User: The target is a VOC family protein from Micrococcales, possibly just one domain of it: MISESTAVATFSTDSIDDAIAFYGTTLGLQVLGPDTVGVEDAMVVRAAGGTAAFIYLKDDHVPATHTVLTLLVDDLDAVVAELGRAGVKPELLEWTDEQGIARGVEGMPPSAWVKDPAGNWVCFTEADMALAGGAAAA

The starting design is a 66-residue minibinder: SLSPKEQAIAEAREVAKEYEYVSEKFQKFLDEAEEAEGDDEELALLIAYIYFLMIVIAHKKGKINV

Modelled complex:
Amino acid sequence: MISESTAVATFSTDSIDDAIAFYGTTLGLQVLGPDTVGVEDAMVVRAAGGTAAFIYLKDDHVPATHTVLTLLVDDLDAVVAELGRAGVKPELLEWTDEQGIARGVEGMPPSAWVKDPAGNWVCFTEADMALAGGAAAA
Amino acid sequence: SLSPKEQAIAEAREVAKEYEYVSEKFQKFLDEAEEAEGDDEELALLIAYIYFLMIVIAHKKGKINV
Repeated sequence: MISESTAVATFSTDSIDDAIAFYGTTLGLQVLGPDTVGVEDAMVVRAAGGTAAFIYLKDDHVPATHTVLTLLVDDLDAVVAELGRAGVKPELLEWTDEQGIARGVEGMPPSAWVKDPAGNWVCFTEADMALAGGAAAA
Repeated sequence: SLSPKEQAIAEAREVAKEYEYVSEKFQKFLDEAEEAEGDDEELALLIAYIYFLMIVIAHKKGKINV
């Protein structure tokens, strides 16, 4: 039954080695790379709560024009500082401040976007207590 | 009556054989997966890893293009 399925985000990269370095070393996520899974063009990224993303090499990779992965965080300012220490700066967008943080956009929690080495968009979104309270109230 | 994990592993071994994908590390990963324990969520993710790896092997060998 589709309603009983387990979902995992899946997207491509143009370099497995660069993706491993970014998601594993730069972001500090658990990565199961080719040496672990035994498939040269595949990797698994694990985040907290048992979530995962699958990333694989495509020769014809074209980065999406949209966000492919959103990571929920409890302190976006701390996350942006952590990224900065790792040499990663959020993208500067029309609706962000000079640090690349979208703050004060009505109805949206604080958010920041980065690009991975393959040009994929990754978003860090702060879990707003008002938004989380709405889910808990249900 | 193979469990879903045992079935996924058996299928992955057959895919590697049929597509001539030779990787001792992949077979070691499958051996470790056979012995793995976990709750339902952890096992579901492990099974998903195995099916994902089969798809990547098929793509690498030119059988599919997605």

What is the site like?

Reply: The target's strands offer hydrophobic side chains, including A42, V44, F54 and Y56. Nearby, a helical stretch carries D35 and V37, followed by a loop of G38, V39, E40 and D41. Every structure and binding effect here is computed, not measured. The starting design has no reliable pose on the target.

User: Each variant edits the best design so far, initially the starting one. Suppose we introduce K to R at position 25 and K to Y at position 60. What happens to binding?

Reply: It is predicted to weaken, so neither edit is kept. The edits sit in the binder's second and third helices, but with no dependable pose before or after, contacts cannot explain the decline.

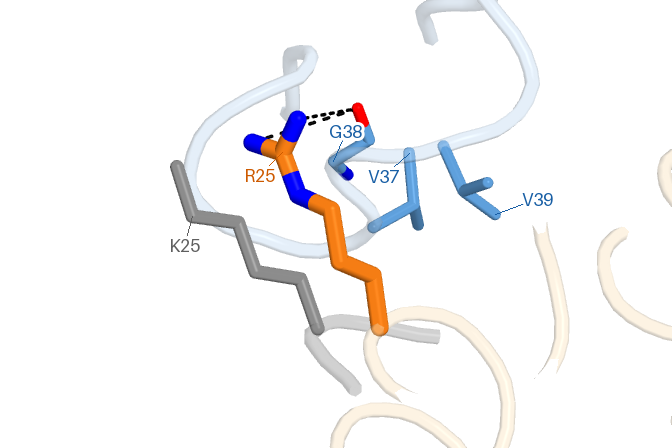
K to R at position 25 near target V37, G38 and V39, with the old binder laid onto the new pose; old side chains are gray, new ones orange and target residues blue. The close-ups each come from a single predicted structure, whose polar contacts are dashed; some don't hold up in repeat predictions, and the text doesn't count them.

User: Rate Y to L at position 21 with Y to W at position 49: helps, hurts or neutral?

Reply: Neutral, by prediction. A smaller loop residue and a larger ring in the third helix still leave the binder without a settled pose. The starting design stays.

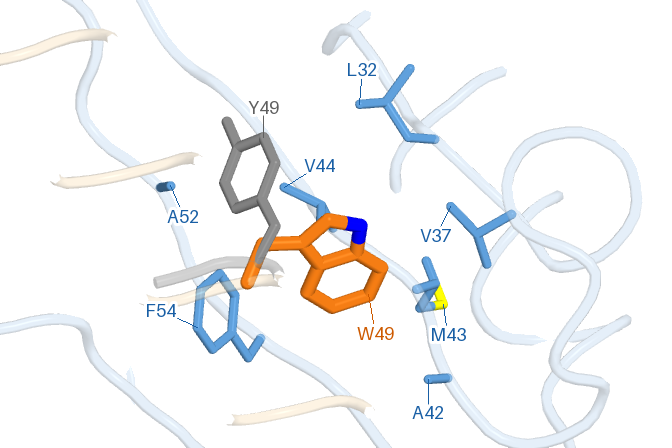
Y to W at position 49, with target V44, A52 and F54.

User: What is the expected outcome of Y to I at position 49?

Reply: Much better binding is predicted, and this becomes the best design so far. A convincing pose appears, with I49 resting against target V44 and F54. A compact hydrophobic side chain seems to fit there better than a large ring, letting the rest of the binder settle.

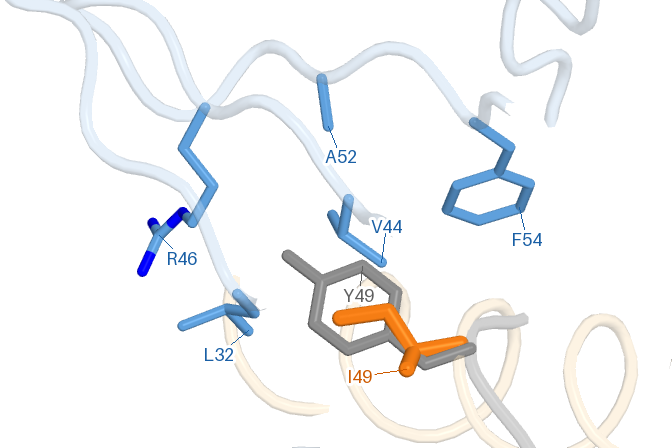
Y to I at position 49, with target V44 and F54.

User: Would switching to the variant with Y to Q at position 21 and F to I at position 29 improve binding?

Reply: No, a large setback is predicted. The binder's Y21 lies against target V39 and hydrogen-bonds to the backbone of G38 and E40, while its F29, in the second helix, covers target V37. Without these two rings the pose becomes uncertain, though either edit could be responsible.

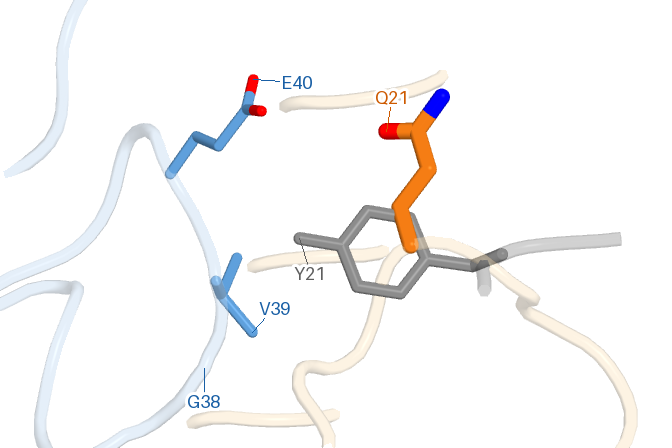
Y to Q at position 21 near target G38, V39 and E40, with the variant laid onto the earlier pose.

User: With L to I at position 53 and V to F at position 56, should we expect improvement?

Reply: No, expect a steep decline and no reliable pose. In the third helix, the binder's L53 meets target V37 and V39, and its V56 nestles among target V39, D41, A42 and Y56. Both replacements are hydrophobic, so shape or added bulk may be the trouble.

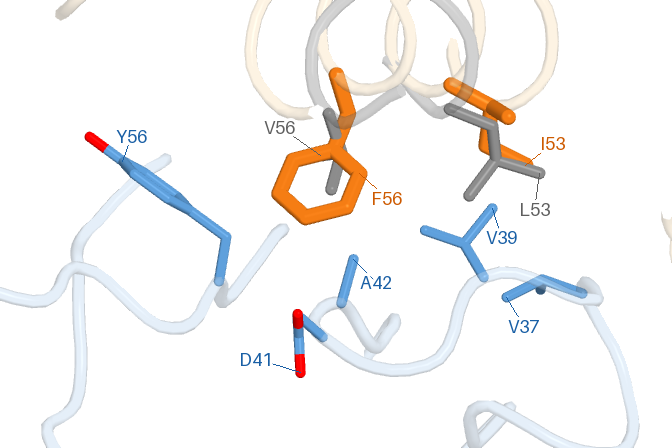
L to I at position 53 and V to F at position 56, with target V37, V39, A42 and Y56.

User: Could F to L at position 52 with V to A at position 66 boost binding?

Reply: No, predicted binding falls sharply and the pose is no longer trustworthy. The binder's F52, in the third helix, spans target A42, V44, F54 and Y56, which leucine may be too small to cover. Its terminal V66 bonds to target Y56 through the backbone, as alanine could too, but the edits are not tested apart.

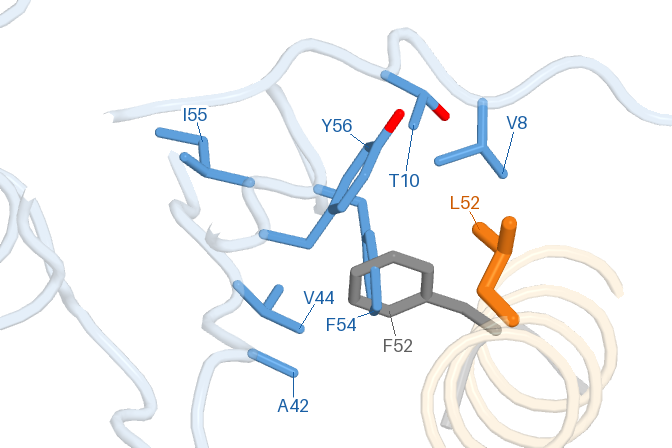
F to L at position 52, with target A42, V44, F54 and Y56.

User: Suppose we introduce K to M at position 25 and K to E at position 60. What happens?

Reply: Binding is expected to weaken greatly, with no firm pose left. The binder's K25 forms a salt bridge with target D35, and its K60 with target E40 and D41. Methionine removes one positive charge and glutamate reverses the other, plausibly a poor match for these acidic residues.

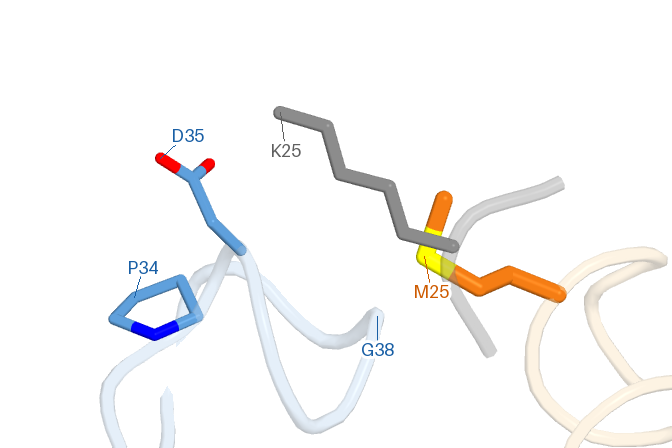
K to M at position 25, with target P34, D35 and G38.

User: How does A to G at position 48 rate?

Reply: It hurts badly in the prediction. The methyl of the binder's A48 sits against target F54, which glycine hardly reaches, and the binder's Y21 also loses its bond to the target E40 backbone. Glycine may loosen the third helix as well.

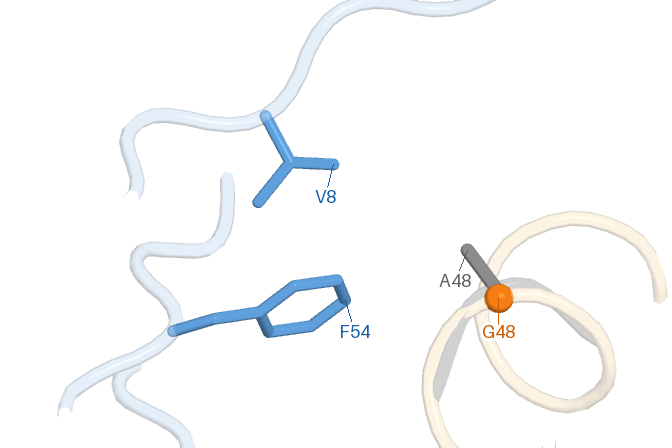
A to G at position 48, with target V8 and F54.

User: What is the expected outcome of F to Y at position 52?

Reply: Much weaker binding, as modelled. Tyrosine still touches target A42, V44 and F54, and adds hydrogen bonds to the backbone of M43 and I55. But it loses target Y56, and the binder's A48 loses target F54. Accommodating the hydroxyl may cost more packing than the new bonds repay.

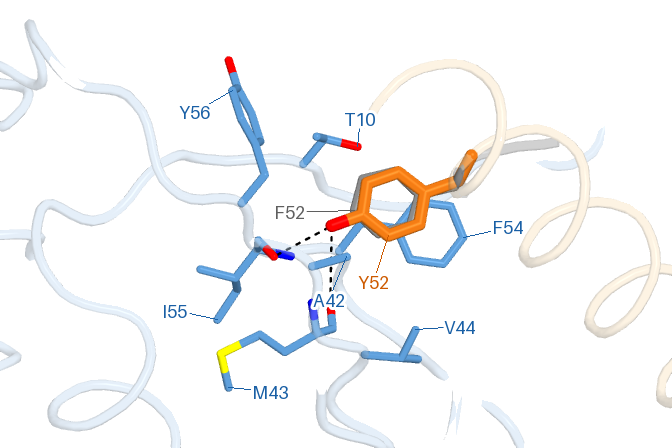
F to Y at position 52, with target M43, F54, I55 and Y56.

User: Would the variant with F to E at position 29 be a step up?

Reply: No, it is a major predicted setback, and the pose becomes unreliable. A charged side chain replaces the ring covering target V37, which suggests this spot needs hydrophobic contact.

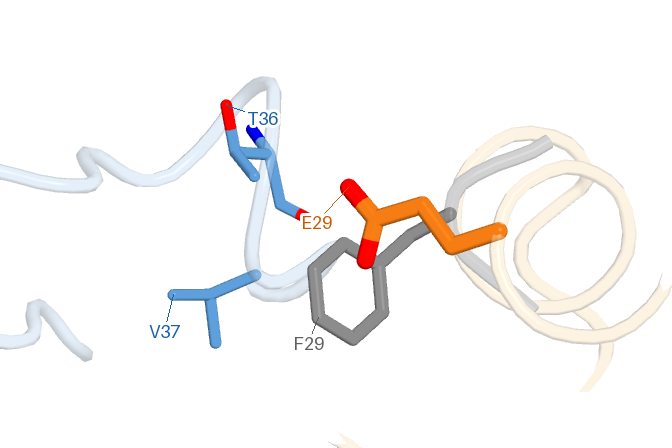
F to E at position 29, with target T36 and V37.

User: Should we expect improvement from I to D at position 49 with F to L at position 52?

Reply: No, expect a large decline, without a dependable pose. The binder's I49 and F52 both contact target V44 and F54. Putting a charge on that greasy patch and shrinking the neighboring side chain could each do harm.

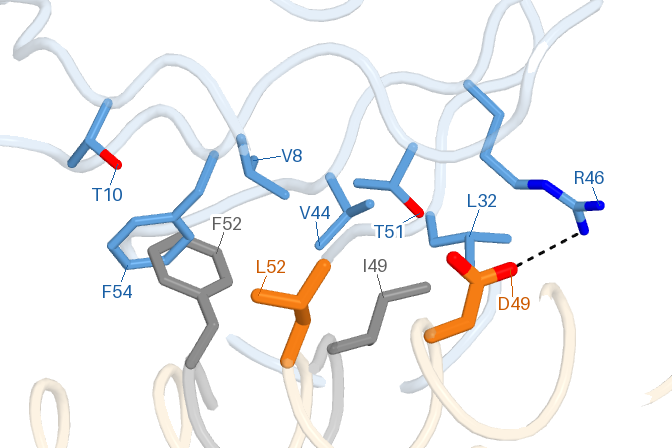
I to D at position 49 and F to L at position 52, with target V44 and F54.

User: Could F to M at position 52 strengthen binding?

Reply: No, it is predicted to reduce binding greatly, and no clear pose remains. Methionine is hydrophobic but flexible, so the patch around target A42, F54 and Y56 seems to need the broad, rigid ring.

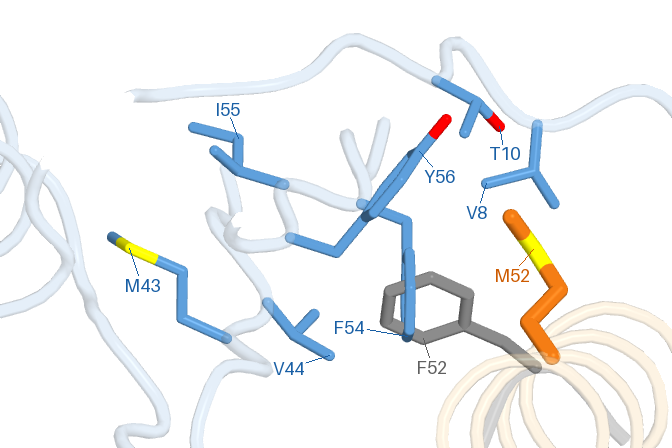
F to M at position 52, with target V44, F54 and Y56.

User: Suppose we introduce Y to P at position 21. What happens?

Reply: Computed binding is far weaker. Proline makes no lasting contact with the target, giving up tyrosine's packing against target V39 and its bonds to the G38 and E40 backbone. That suggests the binder's Y21 helps anchor this loop.

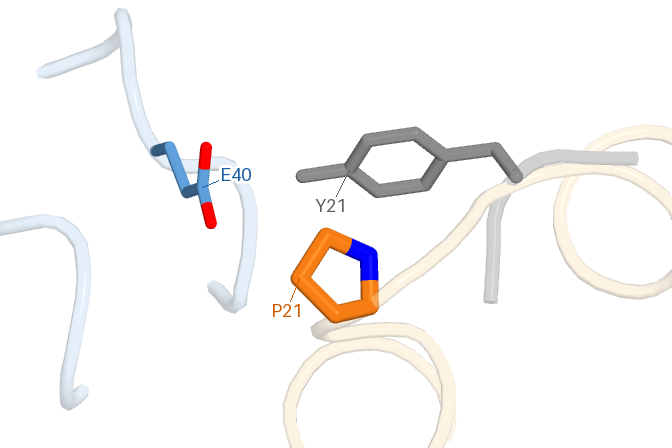
Y to P at position 21 near target E40, with the old binder laid onto the new pose.

User: Rate I to M at position 55 with V to L at position 66.

Reply: It helps, by prediction, and both edits join the best design so far. The binder's L66 keeps the backbone hydrogen bond to target Y56 and now also leans on that residue, although the binder's F52 loses target V44. Position 55, in the third helix, has no consistent target contact either way. Leucine's longer reach is a plausible cause, but its effect is not isolated.

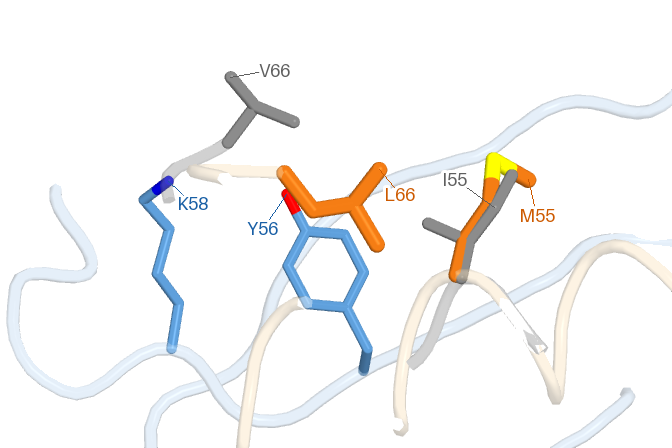
I to M at position 55 and V to L at position 66, with target Y56 and K58.

User: What is the expected outcome of D to S at position 39?

Reply: Weaker binding is predicted, so the edit is dropped. Neither residue holds a contact with the target from this binder loop, yet the binder's L45 comes away from target A52. The effect may be indirect, perhaps through the placement of the third helix.

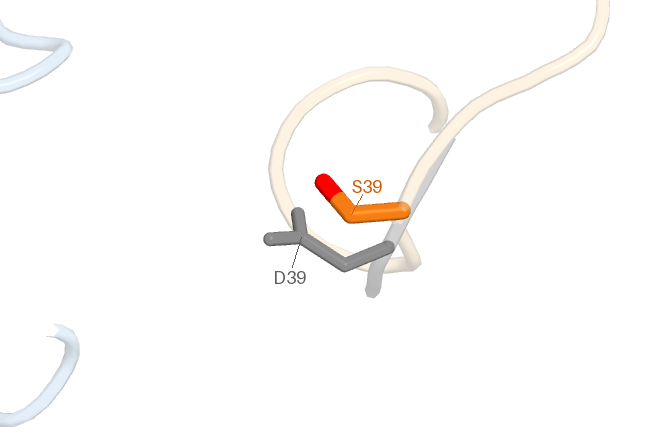
D to S at position 39, with no target residue close enough to draw.

User: Would the variant with A to D at position 44 and L to M at position 66 do better?

Reply: No, the prediction is a lateral move, so it is not adopted. Position 44, in the binder's third helix, only grazes target T6 with either residue. Methionine preserves both the backbone bond and the packing with target Y56.

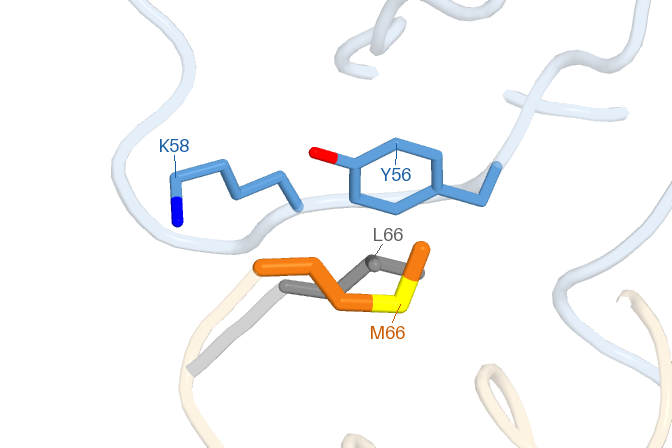
L to M at position 66, with target Y56 and K58.

User: With F to Q at position 26 and F to K at position 52, should the binder improve?

Reply: No, expect a severe decline and an uncertain pose. The binder's F26, in the second helix, lies over target G38 and V39, and its F52 over target A42, F54 and Y56. Polar or charged replacements presumably suit these nonpolar surfaces poorly, though their shares of the loss are unknown.

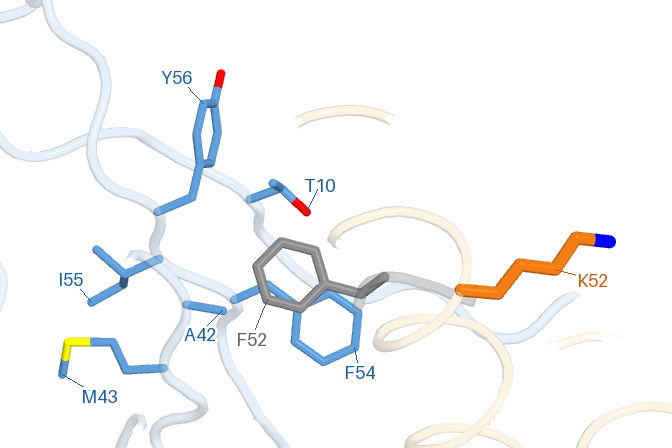
F to K at position 52 near target A42, F54 and Y56, with the variant laid onto the earlier pose.

User: Could I to W at position 57 with L to R at position 66 boost binding?

Reply: No, modelled binding drops sharply, leaving no secure pose. The binder's I57, in the third helix, touches target V39, where tryptophan may be too bulky. Arginine replaces the hydrophobic contact on target Y56 with a charge near target K58. Either could be the cause.

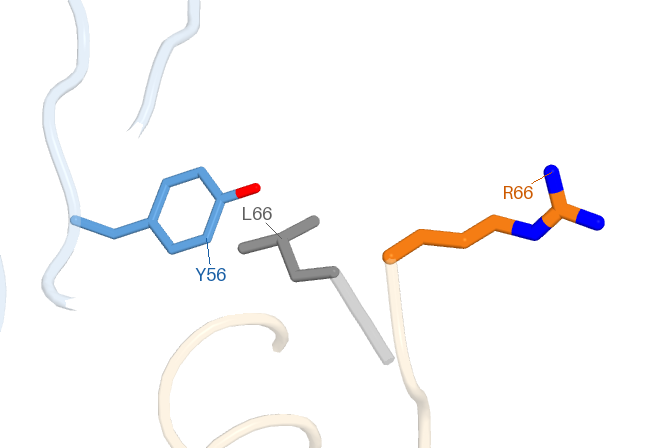
L to R at position 66, with target Y56.

User: Suppose we introduce A to Q at position 44. What happens?

Reply: Little change in binding is expected, so the edit is not kept. Glutamine forms a hydrogen bond with target T6, which alanine only brushes. A bond at the rim may gain little over bonding to water.

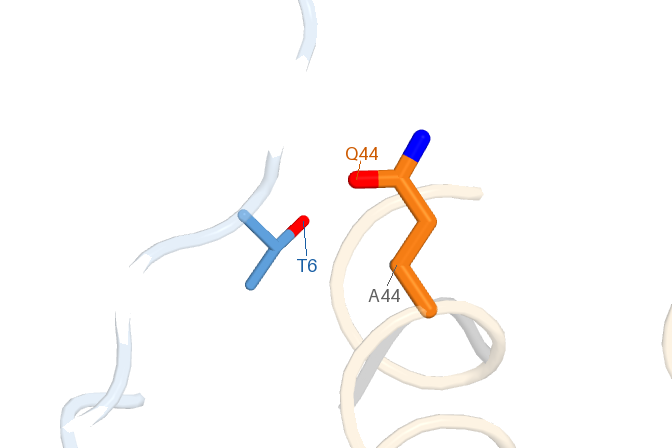
A to Q at position 44, with target T6.

User: Which design is best overall?

Reply: The one with Y to I at position 49, I to M at position 55 and V to L at position 66. It has a confident modelled interface and is predicted to bind far better than the start.

Its sequence is: SLSPKEQAIAEAREVAKEYEYVSEKFQKFLDEAEEAEGDDEELALLIAIIYFLMMVIAHKKGKINL

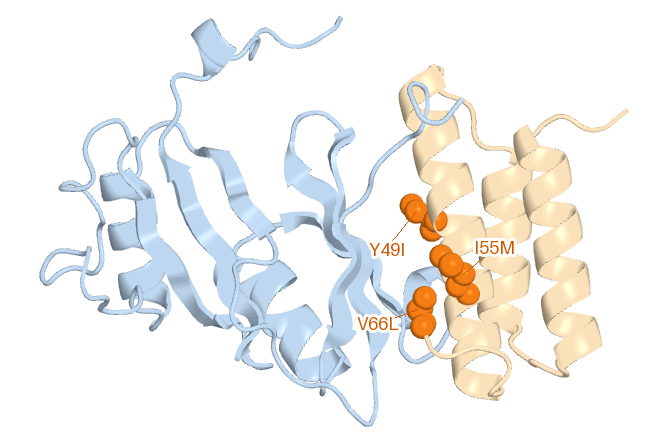
The final complex, with the target pale blue, the binder pale orange and side chains that differ from the start as orange spheres.

User: What does this target want from a binder?

Reply: The predictions favor a closely fitted hydrophobic face on the third helix: A48 and a compact I49 against target F54, with I49 also reaching target V44, and phenylalanine at 52 across target A42, F54 and Y56. The binder's L53, V56 and I57, with the rings of Y21, F26 and F29, cover the target's V37 to V39 stretch.

Around that core, they favor Y21 bonding to the target's loop backbone, lysines at 25 and 60 facing target D35, E40 and D41, and leucine or methionine at 66 against target Y56. Support for positions 25, 26, 53, 56, 57, 60 and 66 comes only from paired edits. Position 44 tolerates polar side chains.

They disfavor large rings at 49, glycine at 48, proline at 21, serine at 39, charges on the hydrophobic face and every tested replacement of F52, even one that adds hydrogen bonds.